A single glutamate is the only acidic residue in the binder's site on the target, a DUF6484 domain-containing protein from Burkholderiales. It lies on strands that also present leucine and isoleucine side chains, bordered by loops that offer hydroxyl and backbone groups for hydrogen bonding.

The target sequence is: MQSRAAVLRSEPLPSVVVGELIAITDDGATPLVLYPGQPGTAALRARSVLDLHGAHIGAQVTLMFENGDAALPIVTGVLRPAAGWPLADRPDQVQLDSDGQRMLVSAKKELTLRCGKASITLTEAGKVLIQGSYVSSRSTGVNRIKGGSVQLN

The starting design, a helical minibinder of 83 residues, is: SRLRRAIIRLKAILEIYLENPDLGMSERFLARVLSAARGIARETGSERLARVAREIREAHGRDPARMRRAMAEGVAILRRMLQ

This is the structural model for those sequences.
């Protein structure tokens, strides 16, 4: 009678492997990872289920493997640093990513996109304020402006 | 081991930058690379790797060809340590 404890896990790879994101190449298309026990000592090309950015380089990542192949990692997540959330080393910066289908950004009172003196502000009262030293609006189709009144200087 | 993992990590980083010259190494990332190289050099007694770290620091932002030669020498040293 064989004990269940005598059955060792040899194949496939563990359900979760924790590695490190070392670089992102090919203009963001190709993450490169390292993980303990990987084949070889060179960084492995990985695919990803999430958008990876430069701020993620150096972070620990969770990995799955295509068909259990140790040479074909897929990044499934980025482990958060103990220092917190979101971008702790960039306190004056926020990065927003989406899956390319839809992005909704909402706030109850006010939403502002600002870079220096240029801004776009949406308010709870329904104002849309566009301010800058230079503002350009261009369309290959209709560029429509309608309101109860329109003031031009 | 921890030392072996550090060697593999530094080697992989240097290889990536050699293979992708347009990536550019920021001052923050350079500091991490130099810290890793000096730490490995200290633990292994490698004066050659310590010299490579100095060459990388001196060439960074000034002499791209010298920088690349130093990084290539670093990879060769680190690869030998893993044999």
């Amino acid at each position: 009678m064989q004990s269940r404890a005598a059955v060792l896990r040899s194949e496939p790879l563990p359900s979760v492997v924790v590695g490190e994101l070392i670089a992102i190449t090919d203009d963001g298309a190709t993450p490169l990872v390292l993980y303990p026990g990987q084949p070889g000592t060179a960084a492995l090309r990985a695919r990803s289920v999430l958008d990876l950015h430069g701020a993620h380089i150096g972070a620990q990542v969770t990995l799955m493997f295509e068909n259990g192949d140790a040479a074909l990692p897929i990044v499934t997540g980025v482990l958060r640093p103990a220092a917190g959330w979101p971008l702790a080393d960039r306190p004056d910066q926020v990065q927003l990513d989406s899956d390319g289908q839809r992005m909704l950004v909402s706030a109850k009172k006010e939403l502002t996109l600002r870079c220096g003196k240029a801004s776009i502000t949406l308010t709870e009262a329904g104002k849309v304020l566009i301010q800058g030293s230079y503002v350009s609006s261009r369309s290959t189709g209709v560029n429509r402006i309608k309101g109860g009144s329109v003031q031009l200087n | 081991s921890r030392l072996r993992r550090a060697i593999i990590r530094l080697k992989a980083i240097l290889e990536i930058y050699l293979e992708n010259p347009d990536l550019g190494m920021s001052e923050r990332f350079l500091a991490r690379v130099l810290s890793a190289a000096r730490g490995i050099a200290r633990e292994t007694g490698s004066e050659r790797l310590a010299r490579v770290a100095r060459e990388i620091r001196e060439a960074h932002g000034r002499d791209p060809a010298r920088m690349r030669r130093a990084m290539a020498e670093g990879v060769a040293i680190l690869r030998r340590m893993l044999q």

All structures and changes in binding described here are computed, and none is measured experimentally.

The starting binder engages mainly through helix 1. Its Arg9 forms a salt bridge with target Glu20, and its Lys11 hydrogen-bonds to target Thr41. Binder Ile8 and Ala12 rest on target Leu34, while binder Ile13 and Ile16 cover target Ile22. Each mutant is made from, and compared with, the best design so far, called the current lead.

N20Y, in the binder loop after helix 1, is predicted to leave binding about the same. Asn20 only grazes target Thr25, whereas the tyrosine packs against it, but the closer contact brings no clear benefit. The starting design remains the current lead.

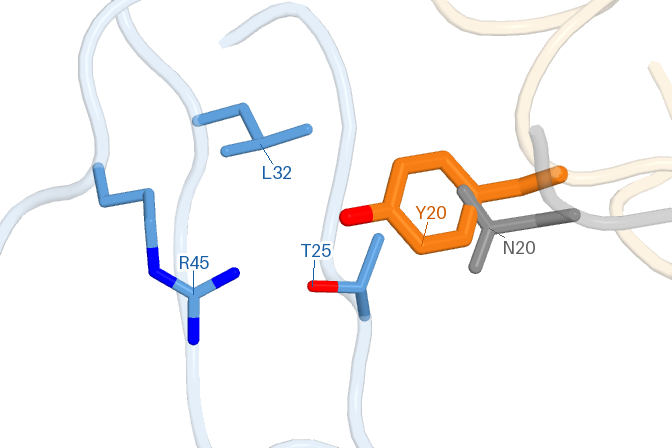
N20Y is shown with target Thr25, Leu32 and Arg45, with the old side chain gray, the new one orange and target residues blue. In every panel, a dashed line is a polar contact in that particular model; the text follows the consensus of the predictions, so the two can differ.

R9S, in helix 1, is expected to hurt. Serine has neither the charge to pair with target Glu20 nor the long stem that arginine lays on target Leu34. Those are plausible causes, although the mutant cannot be placed reliably on the target.

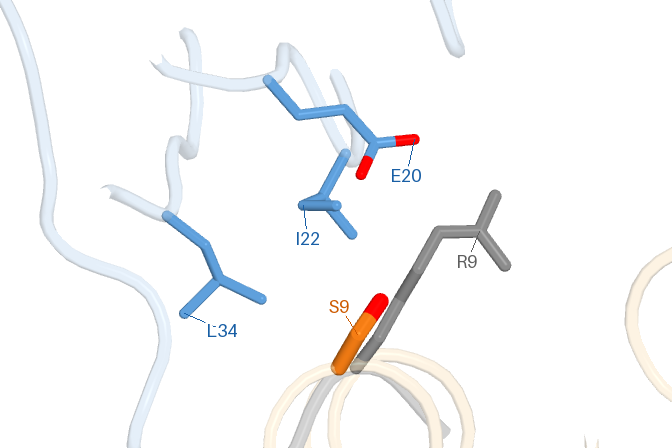
R9S is shown with target Glu20, Ile22 and Leu34.

The helix 1 double mutant K11F and I16Y is predicted to bind far worse. Phenylalanine cannot make lysine's hydrogen bond to target Thr41, and tyrosine may be too bulky where isoleucine meets target Ile22, Ala23 and Leu32. The bound arrangement is uncertain, and neither substitution can be blamed alone.

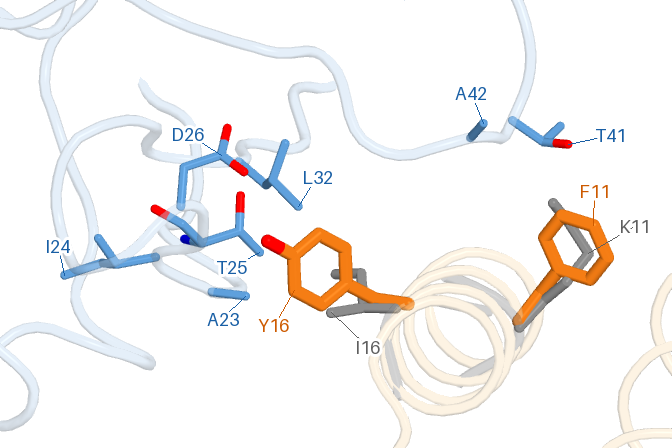
K11F and I16Y are laid onto the earlier design's pose, beside target Ala23, Thr25, Leu32 and Thr41.

F29Q, in helix 2, is predicted to improve binding. The phenylalanine has no lasting contact with the target, while glutamine hydrogen-bonds to the backbone of target Ile22. Its amide probably satisfies an available polar group on that strand. This mutant becomes the current lead.

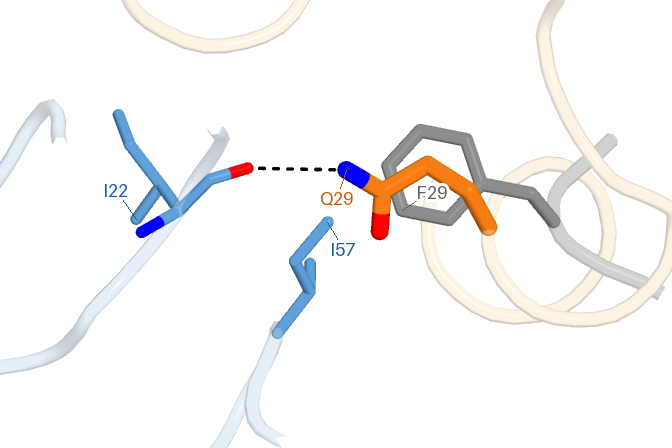
F29Q is shown with target Ile22 and Ile57.

Together, K11R and E15R in helix 1 are expected to hurt greatly. Binder Arg11 still hydrogen-bonds to target Thr41, and position 15 still only brushes target Ala42, so the contacts do not explain the loss.

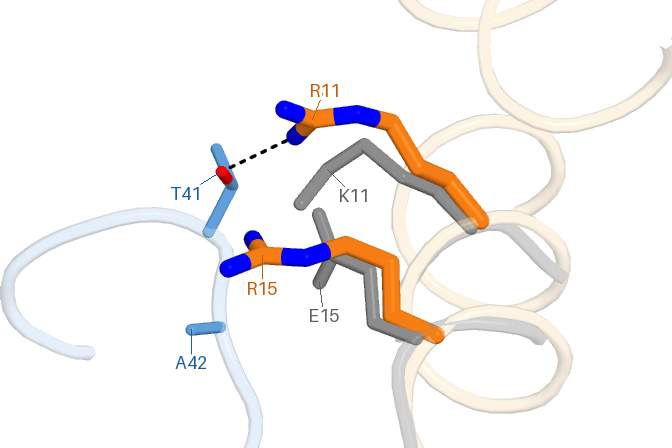
K11R and E15R are shown with target Thr41 and Ala42.

At the same positions, K11H with E15F is predicted to impair binding. Neither new side chain holds a contact with the target, although binder Arg28 gains a hydrogen bond to the backbone of target Ala55. Histidine may be too short to reach target Thr41 as lysine does, but its effect is not isolated.

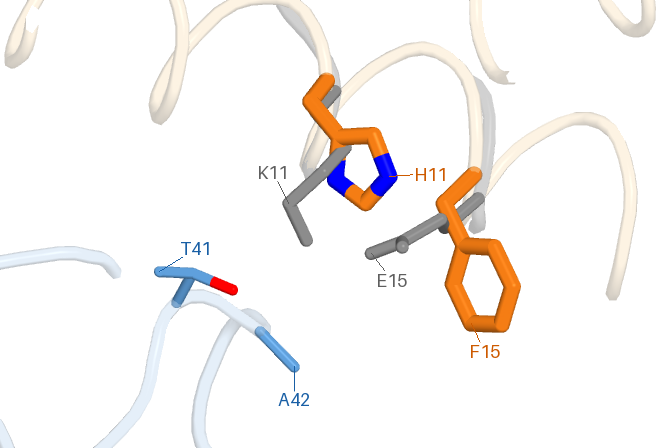
K11H and E15F appear beside target Thr41 and Ala42.

A mutant combining I16V in helix 1 with N20Y in the loop is predicted to bind better. Valine keeps target Ile22 and Leu32 but gives up Ala23 and Ala43. Binder Tyr20 lies against target Thr25 and Leu32 and hydrogen-bonds to target Arg45, while binder Gln29 loses its backbone bond. Since N20Y alone makes little difference in the starting design, the smaller valine may leave room for the ring, though valine is never tested alone. Both substitutions enter the current lead.

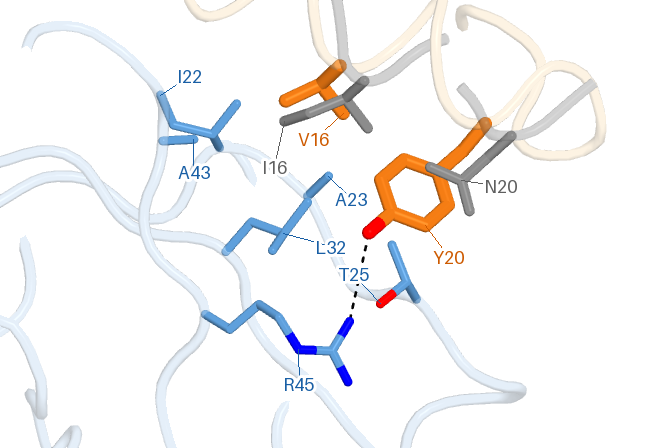
I16V and N20Y are shown with target Ile22, Thr25, Leu32 and Arg45.

Q29N is expected to make little difference. In the current lead, binder Gln29 leans on target Ile57, which the shorter asparagine scarcely reaches. That contact therefore seems to contribute little, and glutamine stays.

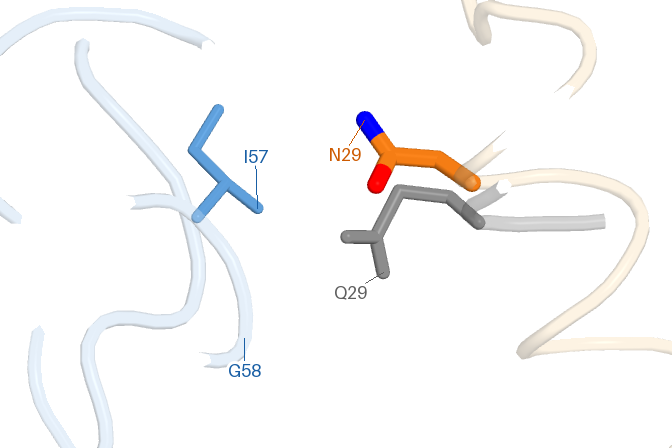
Q29N is shown with target Ile57 and Gly58.

Pairing I13T in helix 1 with L23G in the loop is predicted to impair binding. The smaller, more polar threonine nearly loses target Ile22, and glycine gives up leucine's light contact with target Ala23, Ile24 and Thr25. Binder Tyr20 also comes away from target Leu32. Reduced hydrophobic burial or a looser loop could be responsible.

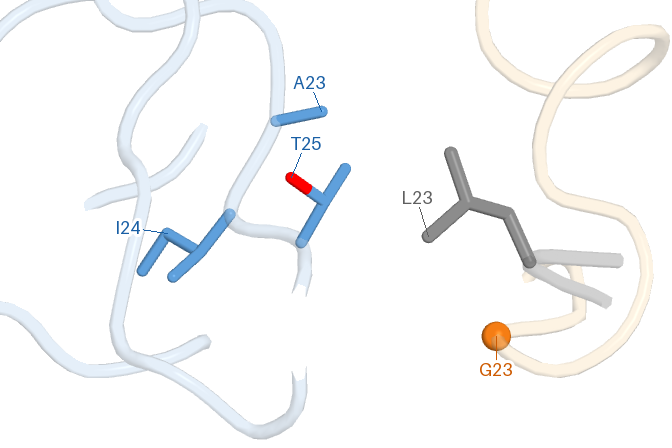
L23G is shown with target Ala23, Ile24 and Thr25.

With R9H and E15D, the design is predicted to bind much worse. Histidine still touches target Glu20 and Leu34, but a hydrogen bond replaces the salt bridge. Binder Asp15 loses the glutamate's faint contact with target Thr41 and Ala42, and binder Lys11 no longer bonds to that threonine. Weakening both polar attachments may explain the size of the loss.

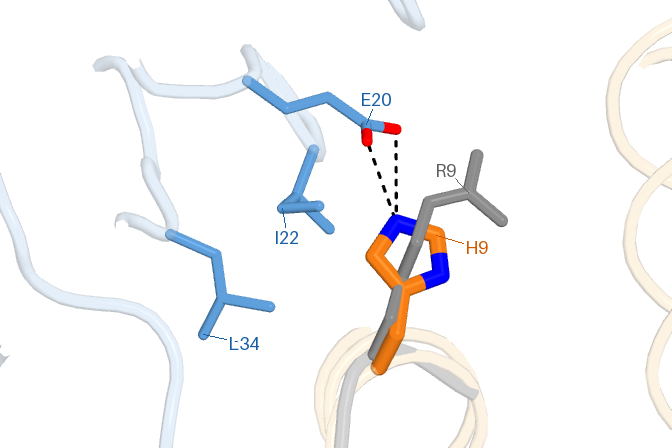
R9H appears beside target Glu20, Ile22 and Leu34.

I13L is expected to hurt. Isoleucine sits against target Ile22, whereas leucine only skims it. Because these side chains match in size and are similarly hydrophobic, the fit probably depends on where the chain branches.

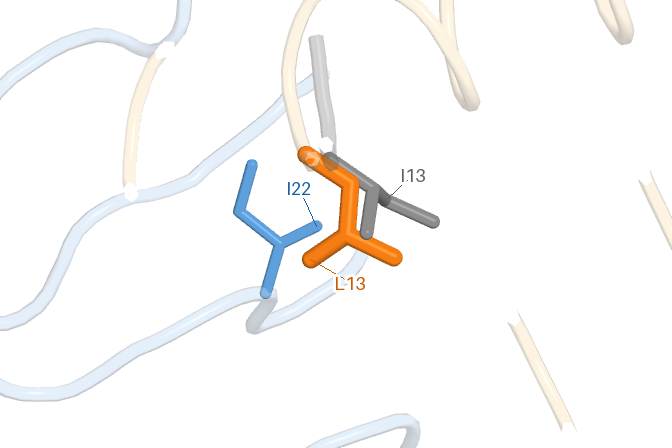
I13L is shown with target Ile22.

The mutant carrying R9H and Q29I is predicted to bind worse. Histidine, usually uncharged, again trades the salt bridge to target Glu20 for a hydrogen bond. Isoleucine keeps target Ile57 and adds Gly58. Elsewhere, binder Ala12 reaches target Ala42, and binder Tyr17 and Arg28 bond to the target backbone. These gains may fail to offset the lost charge pair, consistent with every mutant lacking Arg9 faring worse.

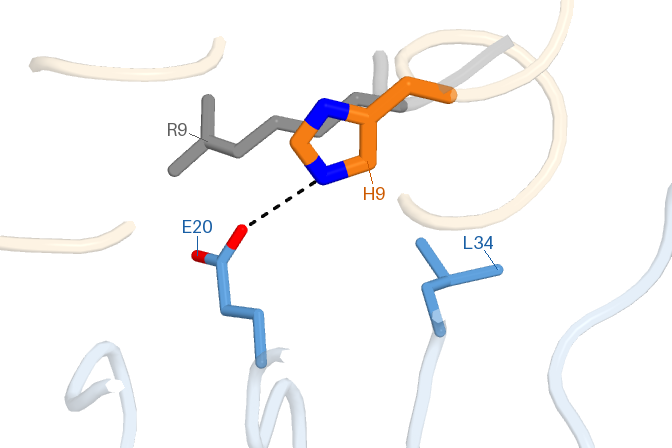
R9H is shown with target Glu20 and Leu34.

R5W in helix 1, combined with R32S in helix 2, is expected to help. Binder Arg5 has no stable partner, but tryptophan spreads across target Leu34, Tyr35, Pro36 and Gln38. Serine gives up the contact of binder Arg32 with target Gly58. Binder Lys11 and Ala12 gain packing against target Thr41 and Ala42, respectively, while binder Arg9 and Tyr20 lose theirs against target Glu20 and Leu32, with the salt bridge intact. Burial of the broad indole ring is a plausible explanation, but the substitutions are not separated. Both join the current lead.

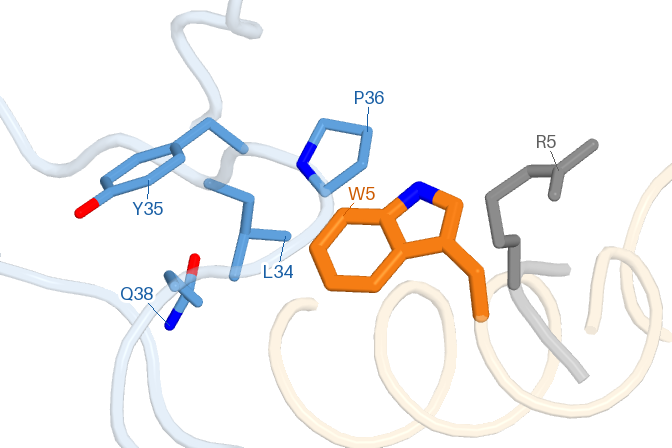
R5W is shown with target Leu34, Tyr35, Pro36 and Gln38.

In the binder loop, L23W is predicted to impair binding. Leucine rests on target Thr25, and tryptophan extends that contact to target Ala23 and Ile24. The wider coverage does not account for the outcome.

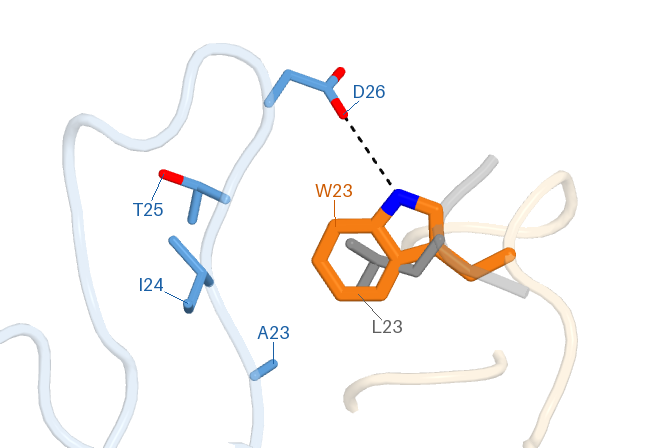
L23W is shown with target Ala23, Ile24, Thr25 and Asp26.

I13L together with E15Y is expected to hurt. Leucine again makes only glancing contact with target Ile22, and tyrosine loses the glutamate's slight contact with target Thr41 and Ala42, while binder Gln29 regains target Ile57. The earlier single mutant suggests that I13L could be enough to cause the decline.

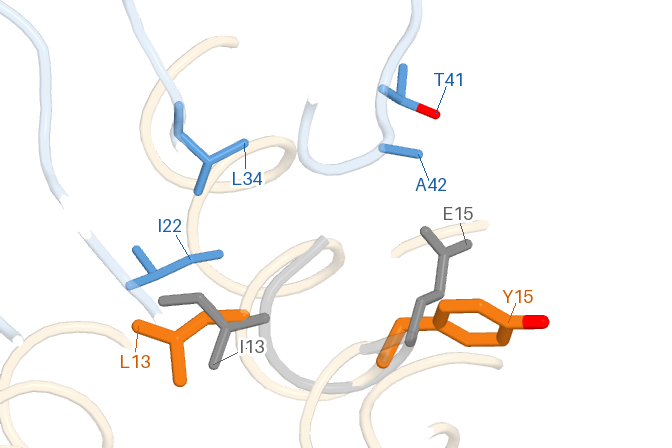
I13L and E15Y appear beside target Ile22, Leu34, Thr41 and Ala42.

A12W, in the middle of helix 1, is predicted to impair binding severely. Alanine fits against target Leu34 and Ala42. Tryptophan additionally reaches target Gln38, Gly40 and Thr41, bonding to the threonine's backbone, and binder Ile13, Tyr17 and Arg28 gain contacts too. However, binder Ile8 loses its packing against Thr41, and binder Lys11 loses its hydrogen bonds there. The ring seems to displace interactions worth more than those it adds.

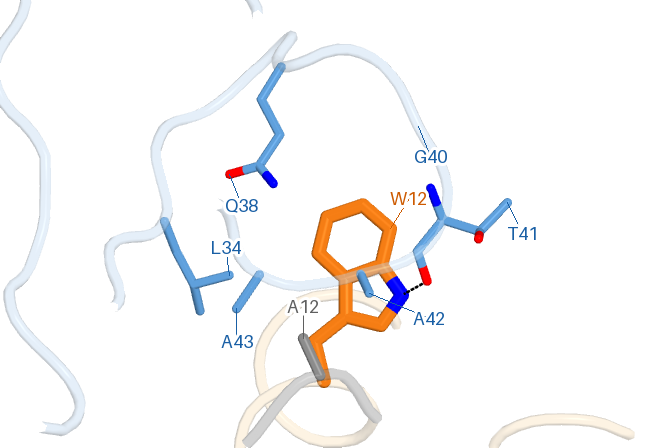
A12W is shown with target Leu34, Gln38, Gly40, Thr41 and Ala42.

The helix 1 mutant I8N is predicted to bind worse. Asparagine retains isoleucine's contact with target Thr41 and adds a hydrogen bond to its backbone. Meanwhile, binder Lys11 loses its own backbone bond and packing there, and binder Trp5 leaves target Gln38. The new bond apparently comes at its neighbours' expense.

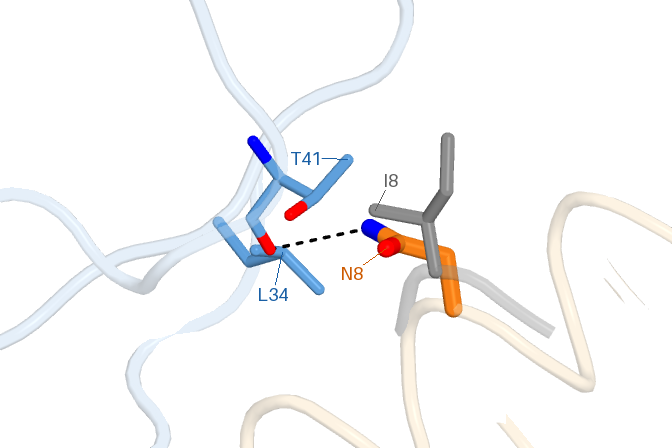
I8N is shown with target Leu34 and Thr41.

I8K, with R28K in helix 2, is expected to hurt. Binder Lys8 still lies against target Thr41, but binder Trp5 and Lys11 suffer the same losses as with I8N, suggesting that isoleucine helps to seat them. Binder Lys28 only grazes target Ala55 and Ile57, without arginine's hydrogen bond to the Ala55 backbone. Either substitution may contribute.

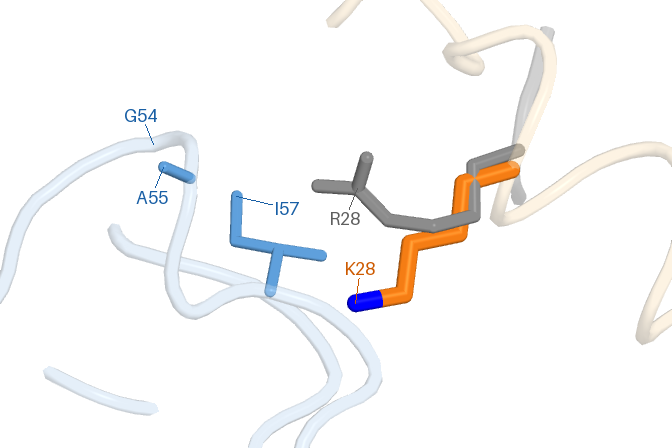
R28K is shown with target Gly54, Ala55 and Ile57.

The best design overall carries R5W, I16V, N20Y, F29Q and R32S. It is predicted to bind far better than the starting design, and its interface is modelled with confidence.

Its sequence is: SRLRWAIIRLKAILEVYLEYPDLGMSERQLASVLSAARGIARETGSERLARVAREIREAHGRDPARMRRAMAEGVAILRRMLQ

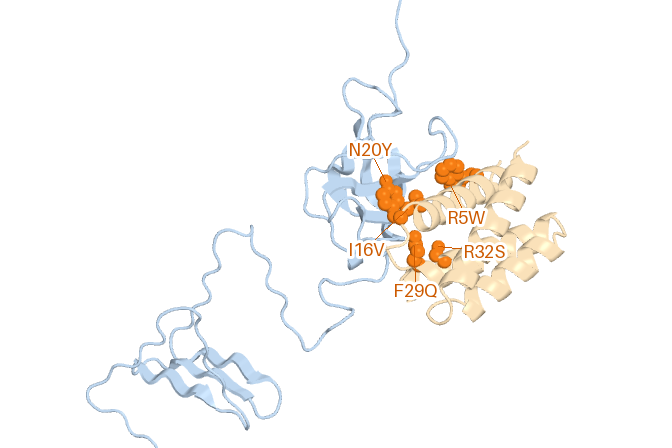
The whole final complex is shown with the target pale blue, the binder pale orange and the side chains that differ from the start as orange spheres.

Against this target, the predictions favor a binder helix that covers the hydrophobic strands and holds polar attachments beside them. Binder position 9 calls for arginine to pair with target Glu20, and position 11 for lysine to bond with target Thr41, although that lysine is only ever replaced alongside another residue. The binder's hydrophobic face does best with isoleucine at 8, a small alanine at 12 and a β-branched isoleucine at 13 against target Ile22.

Around this core, the favored binder has tryptophan at 5 over target Leu34 and the adjoining loop, introduced with serine at 32, and valine at 16 paired with tyrosine at 20 near target Leu32 and Thr25. Binder Leu23 also meets that threonine, while binder Arg28 and Gln29 supply hydrogen bonds to the target backbone. The predictions argue against removing the charge at binder position 9, placing polar side chains at 8, reshaping 13, or putting tryptophan at 12 or 23, even where the replacement touches more of the target.